The target is a bacterial acylphosphatase, a small enzyme that hydrolyses acyl phosphates. The site considered here combines an exposed β-strand with the helix beside it, and the binder is a nanobody of 124 residues. All structures are models, and every effect on binding described below is calculated, with no experimental measurement behind it.

Target sequence: MQRVKLTVHGRVQGVGYRYHTQQQAQQLGLVGYVQNQSDGTVEIVAEGDAAAIQQLLSWTQQGPPAARVERVESEALAAGQPFSAFEISK

Starting nanobody: DVQLVESGGGLVQPGGSLRLSCAASGRTFSRYSMGWFRQAPGKEREFIGAIGRNGNLVHYAVSEKGRFTISRDNSKNTLYLQMNSLRPEDTAVYYCAASRIPTWAMREGDVDYWGQGTLVTVSS

The two are predicted to dock like this:
Amino acid sequence: MQRVKLTVHGRVQGVGYRYHTQQQAQQLGLVGYVQNQSDGTVEIVAEGDAAAIQQLLSWTQQGPPAARVERVESEALAAGQPFSAFEISK
Amino acid sequence: DVQLVESGGGLVQPGGSLRLSCAASGRTFSRYSMGWFRQAPGKEREFIGAIGRNGNLVHYAVSEKGRFTISRDNSKNTLYLQMNSLRPEDTAVYYCAASRIPTWAMREGDVDYWGQGTLVTVSS
């Protein structure tokens, strides 16, 4: 069980990124959230087993077809308040 | 085989900035994930962060977010560590590392090649 925060840079808002992230994370059994940030980035917090997180990380570098992902920054997080599902957070 | 040489270390005042470089020689620099570690006097070597082969994924260890930035330039076979807002606690020997393991899972035992290290001293 691991928790990470991802910051996705590029043309990544308004392109279906959050919706597809939720679909990917739910298929992988991950919990957490995805959220647009005021600086134009997308923030993802994901918690689950290491293999599922690795698959999500691989997907986030490509994103949905309309996105243009320039960079993904990842940061390990300490344990925190538990999540029950993977949700889009406004 | 890959040889790694760090440079850019030195004495800096608290609050200052320093950019470390790691020059790689040999073929296939672009086939490795690259990482930075440091070892403070009397402590175990600790992981700072790593960057994927093409530079599009960067992973940082917990706690010091925002002060350090890792980048790479595959055309120059060089890895960089930009350190800002330096504190005395950042005093350490900084090591460049290369691994075939994914960036977010890199640990000391997974490193294929190490640099010799460059000393950073943060002191008034």
């Amino acid at each position: 069980m691991q928790r990470v925060k991802l910051t996705v840079h590029g043309r990544v808002q308004g392109v279906g990124y959050r919706y597809h992230t939720q679909q990917q994370a739910q298929q992988l059994g991950l919990v957490g959230y995805v959220q647009n940030q005021s600086d134009g980035t997308v923030e993802i917090v994901a918690e689950g087993d290491a293999a599922a997180i690795q698959q999500l990380l691989s997907w986030t570098q490509q994103g949905p077809p309309a996105a243009r992902v320039e960079r993904v920054e990842s940061e390990a997080l300490a344990a925190g308040q538990p999540f029950s599902a993977f949700e889009i957070s406004k | 085989d890959v040889q790694l040489v760090e440079s850019g270390g030195g004495l800096v005042q608290p609050g200052g900035s320093l950019r470390l470089s790691c020059a790689a020689s040999g073929r296939t620099f672009s086939r490795y994930s690259m990482g930075w570690f440091r070892q403070a006097p009397g402590k175990e070597r600790e992981f700072i962060g790593a960057i994927g082969r093409n530079g599009n994924l960067v992973h940082y260890a917990v706690s010091e977010k925002g002060r350090f930035t890792i980048s790479r330039d595959n055309s120059k076979n060089t890895l960089y560590l930009q350190m800002n807002s330096l504190r005395p606690e950042d005093t350490a020997v900084y090591y460049c590392a290369a691994s075939r393991i994914p960036t977010w899972a890199m640990r000391e035992g997974d490193v294929d090649y190490w640099g010799q290290g460059t000393l950073v001293t943060v002191s008034s």

Residues are numbered sequentially along each chain, not by an antibody scheme. In the starting model, the nanobody segment from Asn56 in CDR2 to Tyr60 in the framework pairs with the target strand through backbone hydrogen bonds to Val72, Ser74 and Ala76. Binder Val62 and Lys65 lie against the far end of that strand, while Trp104 in CDR3 reaches the helix. This design is the first baseline, and each variant is built on and compared with the best design so far.

The first variant, N56K in CDR2, comes out far ahead in the prediction and becomes the baseline. Lysine keeps the backbone pairing that asparagine makes with target Val72 and adds a hydrogen bond to the backbone of target Val69, probably because the longer side chain can reach it. Binder Leu57 also gains contact with the target's own Leu57.

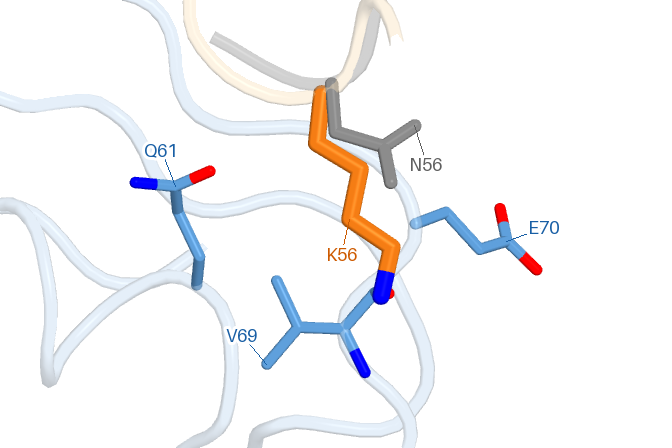
N56K is shown with target Gln61, Val69 and Glu70, with the old side chain in gray, the new one in orange and target residues in blue. In every panel, a dashed line is a polar contact in that particular model; the text follows the consensus of the predictions, so the two can differ.

With V58N, the design comes out behind. The backbone bonds to target Val72 and Ser74 persist, and asparagine adds contact with target Glu73. Elsewhere, binder Lys65 meets target Glu75, while binder Trp104 loses target Val4. The contacts offer no clear cause, although valine's preference for extended backbones may matter in a paired strand.

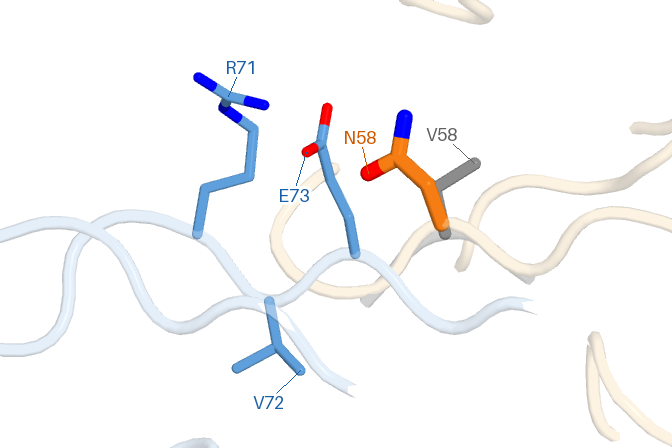
V58N is shown beside target Arg71, Val72 and Glu73.

K56D puts the design far behind in the prediction. Where lysine bonds to target Val69 and Val72, the aspartate variant cannot be placed reliably on the target at all. A short carboxylate cannot donate a hydrogen bond to a backbone carbonyl, and it may also be repelled by nearby target Glu70.

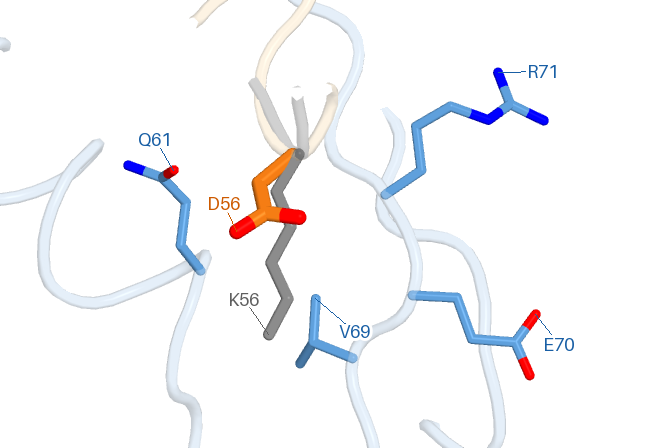
K56D is shown with target Gln61, Val69, Glu70 and Arg71.

Aspartate at the next position, L57D, comes out far behind and yields no dependable model of the complex. The leucine it replaces rests against target Leu57, Gln61 and Val72, between helix and strand. Burying a charge on this largely nonpolar patch is presumably costly.

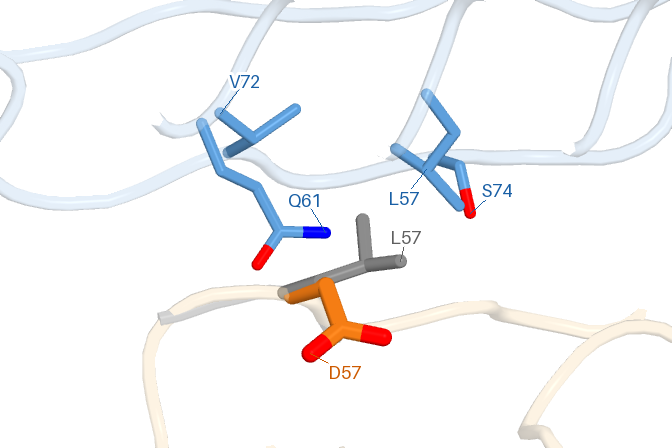
L57D is shown among target Leu57, Gln61, Val72 and Ser74.

In CDR3, W104Q comes out about level with the baseline and is not kept. Tryptophan spreads across target Gln2, Val4, Ala50, Ile53, Gln54 and Leu57, whereas glutamine retains only the contact with Leu57. Much of the large ring's footprint therefore seems dispensable.

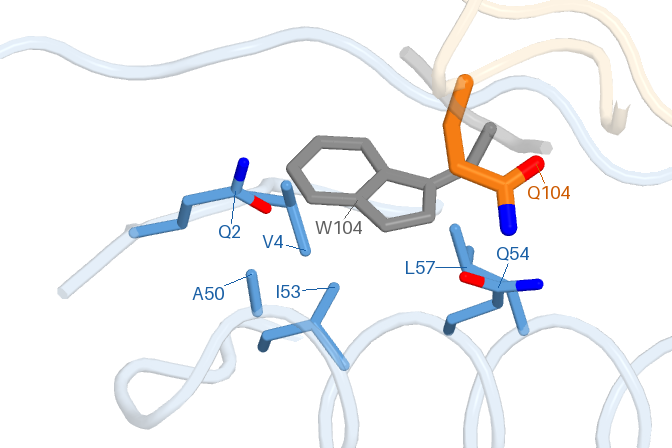
W104Q is shown with target Gln2, Val4, Ala50, Ile53, Gln54 and Leu57.

The neighbouring mutation T103N comes out ahead in the prediction and joins N56K in the baseline. Threonine only grazes target Gln54, and asparagine has no persistent contact with the target. Further away, binder Lys65 now lies against target Glu75 and forms a salt bridge with it. The benefit may be indirect, perhaps through the shape of CDR3, since the local contacts do not explain it.

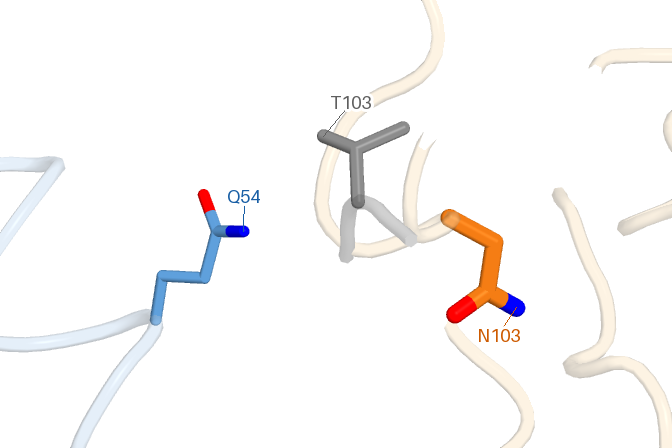
T103N is shown near target Gln54.

K56Y leaves the design far behind. Tyrosine preserves the backbone pairing with target Val72 but loses the hydrogen bond to target Val69, and binder Lys65 parts from target Glu75. Together with the asparagine and aspartate results, this suggests that the position needs lysine's flexible reach and terminal amine more than it needs bulk.

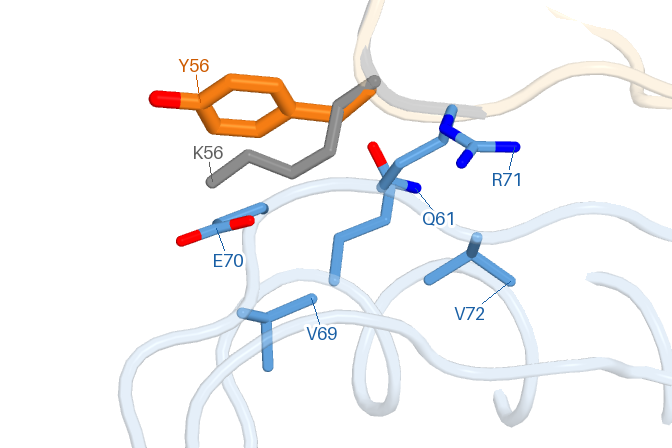
K56Y is shown with target Gln61 and Val69 through Val72.

The double variant V58E with P102T comes out behind in the prediction. Binder Glu58 keeps the strand pairing but brings a negative charge close to target Glu73, and the salt bridge from binder Lys65 is lost. At binder position 102, threonine brushes target Gln54 as lightly as proline does. Charge repulsion is a plausible cause, though the two mutations are not tested separately.

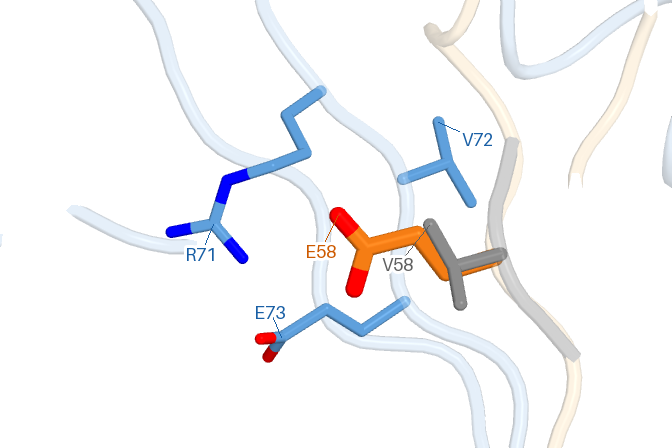
V58E is shown beside target Arg71, Val72 and Glu73.

For W104K, the predicted result is far behind the baseline. Tryptophan here touches target Gln2, Val4, Ile53 and Leu57, but lysine finds no lasting partner. Binder Leu57 and His59 also lose some packing, despite a new hydrogen bond from the backbone of binder Ile70 to target Arg71. A charged amine probably suits this mostly hydrophobic surface poorly.

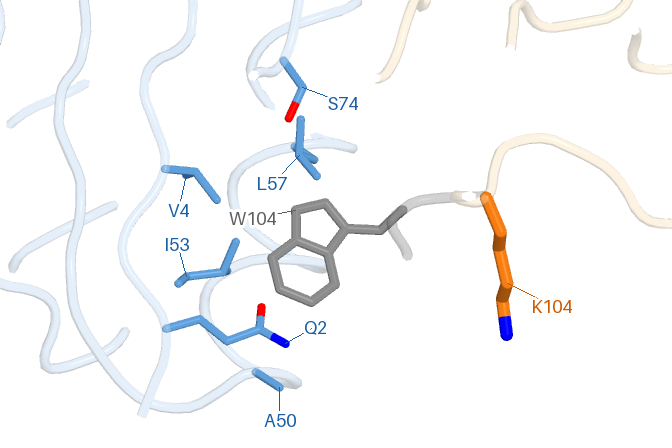
W104K is shown with target residues including Gln2, Val4, Ile53 and Leu57.

W104T comes out far behind as well. Threonine gives up the same tryptophan contacts and holds none in their place, probably because it is too short. What separates the tolerated glutamine from both lysine and threonine is contact with target Leu57, which may be the essential task of this position.

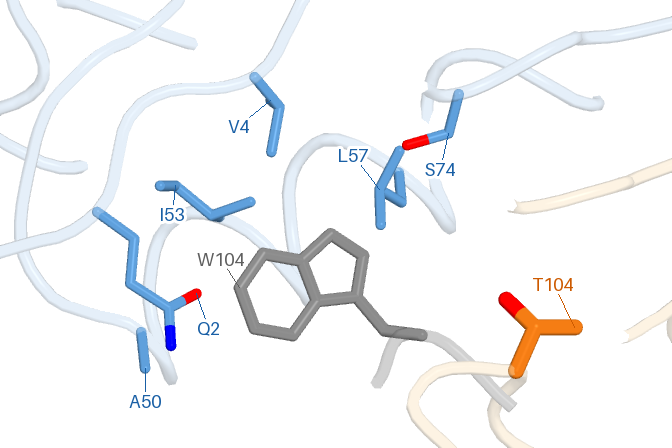
W104T is shown with target residues including Val4, Ala50, Ile53 and Leu57.

Made together, P102E and W104F come out ahead in the prediction, and both enter the baseline. Where proline only skims target Gln54, Glu102 hydrogen bonds to it through the backbone. Phe104 makes a backbone hydrogen bond to the same residue and sits against target Gln54 and Leu57, giving up tryptophan's contacts with Gln2, Val4 and Ile53. Closer engagement of the helix may explain the gain, but neither mutation can be credited alone. The salt bridge between binder Lys65 and target Glu75 disappears, so it seems not to be required.

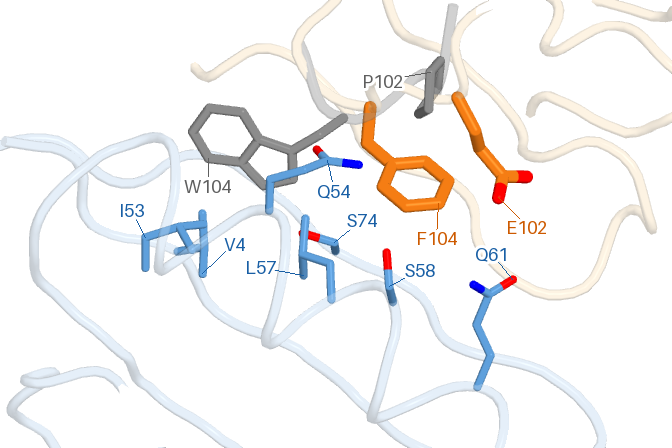
P102E and W104F are shown with target residues including Ile53, Gln54, Leu57 and Ser58.

Back in CDR2, L57I comes out behind. Isoleucine still meets target Leu57 and Gln61 on the helix but loses Val72 on the strand. Because the two side chains are hydrophobic isomers, the difference probably lies in shape, with leucine's more distant branch better able to span the patch.

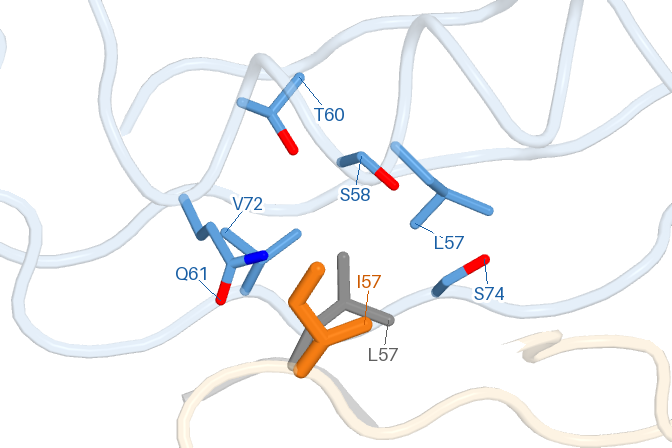
L57I is shown with target residues including Leu57, Gln61 and Val72.

Combining N54S with V58K places the design far behind in the prediction. Serine loses the faint contact of binder Asn54 with target Gln61. Lysine keeps the backbone pairing but not the packing that valine now has against target Glu73, despite their opposite charges. Binder Lys56 also loses its bond to target Val69, while binder Phe104 gains target Ala50 and Ile53. The lost bond may matter most, but it cannot be assigned to either mutation.

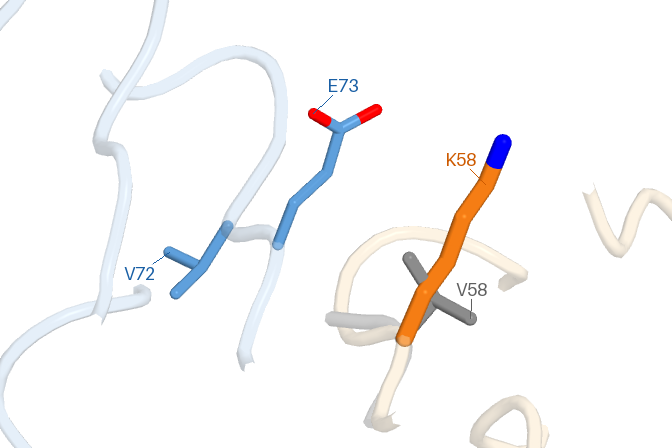
V58K is shown beside target Val72 and Glu73.

The L57T variant comes out far behind. Threonine hydrogen bonds to target Gln61 and still touches Val72, but it no longer reaches target Leu57. A polar bond apparently cannot replace the nonpolar surface that leucine covers.

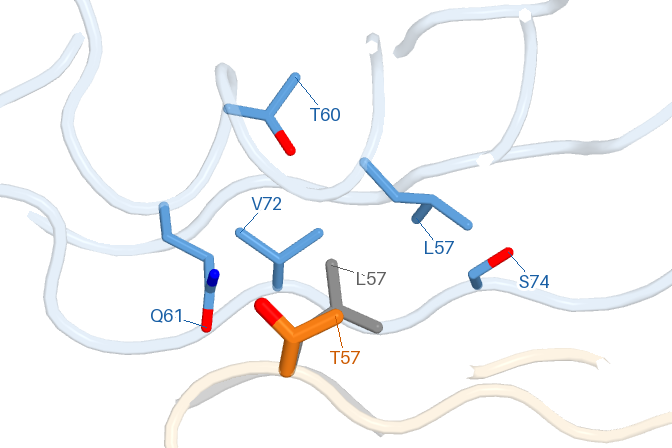
L57T is shown among target Leu57, Thr60, Gln61, Val72 and Ser74.

With H59Y, the prediction again puts the design far behind. Histidine hydrogen bonds to target Ser74 and lies along Ser74, Glu75 and Ala76, whereas tyrosine loses both that bond and the Glu75 contact. The binder backbone gains bonds at Val58 and Ile70, but Val58 leaves target Glu73 and binder Glu102 loses its bond to target Gln54. The smaller imidazole ring seems to position a hydrogen-bonding atom where tyrosine has none.

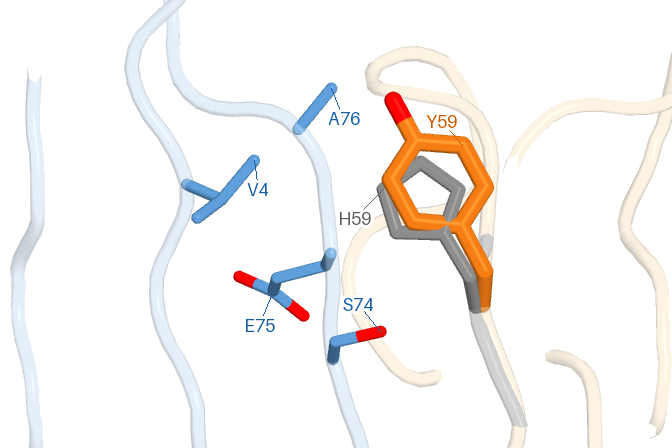
H59Y is shown with target Val4, Ser74, Glu75 and Ala76.

Pairing L57Y with H59Y gives a variant that comes out far behind. Binder Tyr57 keeps target Leu57 and Gln61 but loses Val72, as isoleucine does. Binder Tyr59 again lacks the bond to target Ser74, and this time loses contact with Ala76. Since H59Y alone carries a large penalty, the share due to L57Y is unknown.

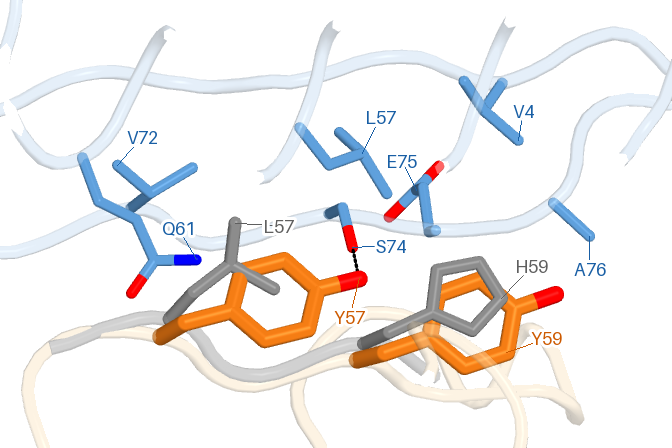
L57Y and H59Y are shown with target residues including Leu57, Gln61, Val72 and Ser74.

N54T makes no appreciable difference to the prediction, and the baseline stands. Threonine, like asparagine, makes only glancing contact with target Gln61, as expected for a position at the rim of the interface.

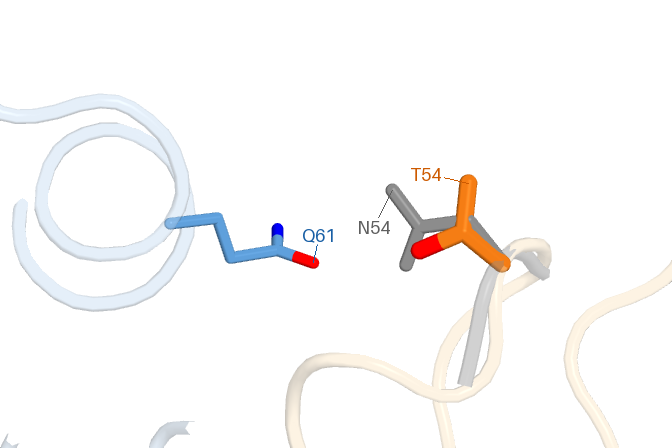
N54T is shown near target Gln61.

N103M comes out roughly even and is not carried forward. Asparagine in the current baseline and methionine in the variant both just brush target Gln54, so the added hydrophobic length appears to find nothing to cover.

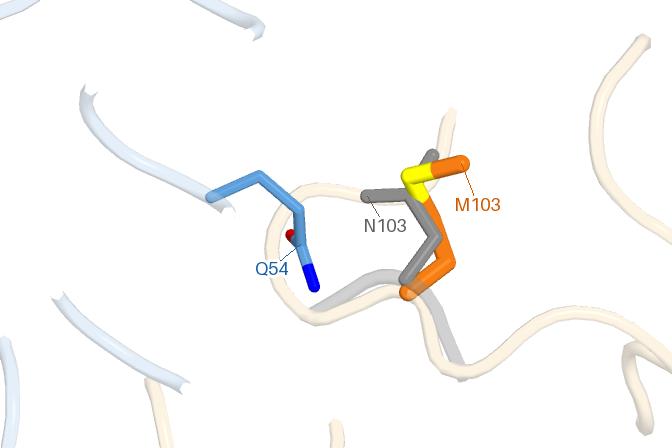
N103M is shown near target Gln54.

The N54Q variant also comes out level, leaving the baseline unchanged. The binder's glutamine loses asparagine's marginal contact with target Gln61, while binder Glu102 gains a hydrogen bond to that residue with no evident net benefit.

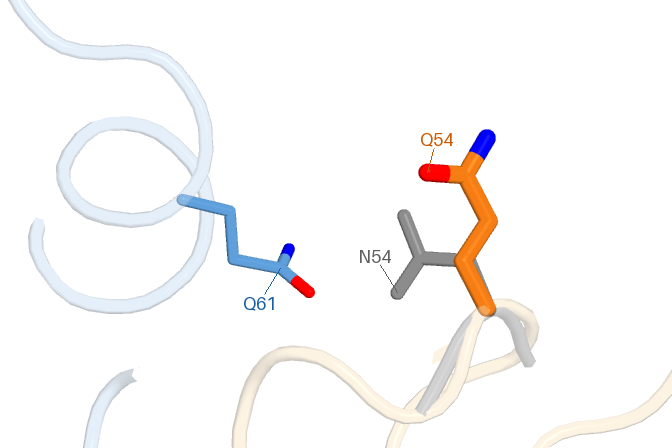
N54Q is shown near target Gln61.

The best design overall carries N56K, P102E, T103N and W104F. It comes out far ahead of the starting nanobody in the prediction, and its interface is modelled with confidence.

Final nanobody: DVQLVESGGGLVQPGGSLRLSCAASGRTFSRYSMGWFRQAPGKEREFIGAIGRNGKLVHYAVSEKGRFTISRDNSKNTLYLQMNSLRPEDTAVYYCAASRIENFAMREGDVDYWGQGTLVTVSS

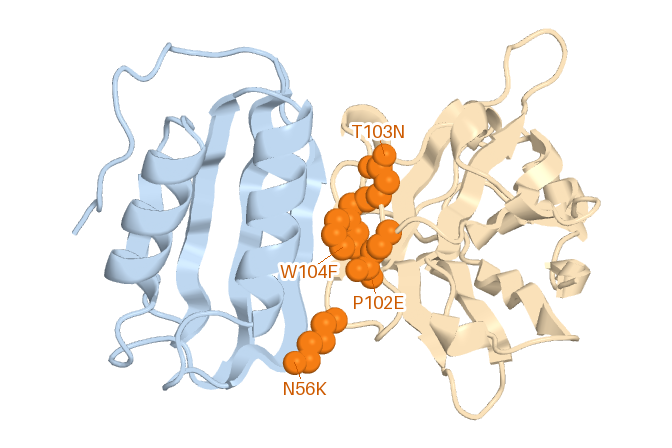
The whole final complex is shown with the target in pale blue, the binder in pale orange and the side chains that differ from the start as orange spheres.

Against this target, the predictions favor a binder whose residues 56 to 60 pair with the exposed strand, with Val62 resting on target Ala76 and Leu77. Along that segment they prefer lysine at 56 to reach the backbone of target Val69, leucine at 57 to bridge helix and strand, valine at 58, and histidine at 59 to bond with target Ser74. In CDR3, they favor an uncharged side chain at 104 that reaches target Leu57. The best combination has Phe104 and Glu102 both bonding through their backbones to target Gln54, with asparagine preferred over threonine between them. Binder position 103 also accepts methionine, and binder position 54 accepts threonine or glutamine. The changes to avoid are short, acidic or aromatic residues at 56, polar or β-branched ones at 57, asparagine and possibly either charge at 58, tyrosine at 59, and lysine or threonine at 104.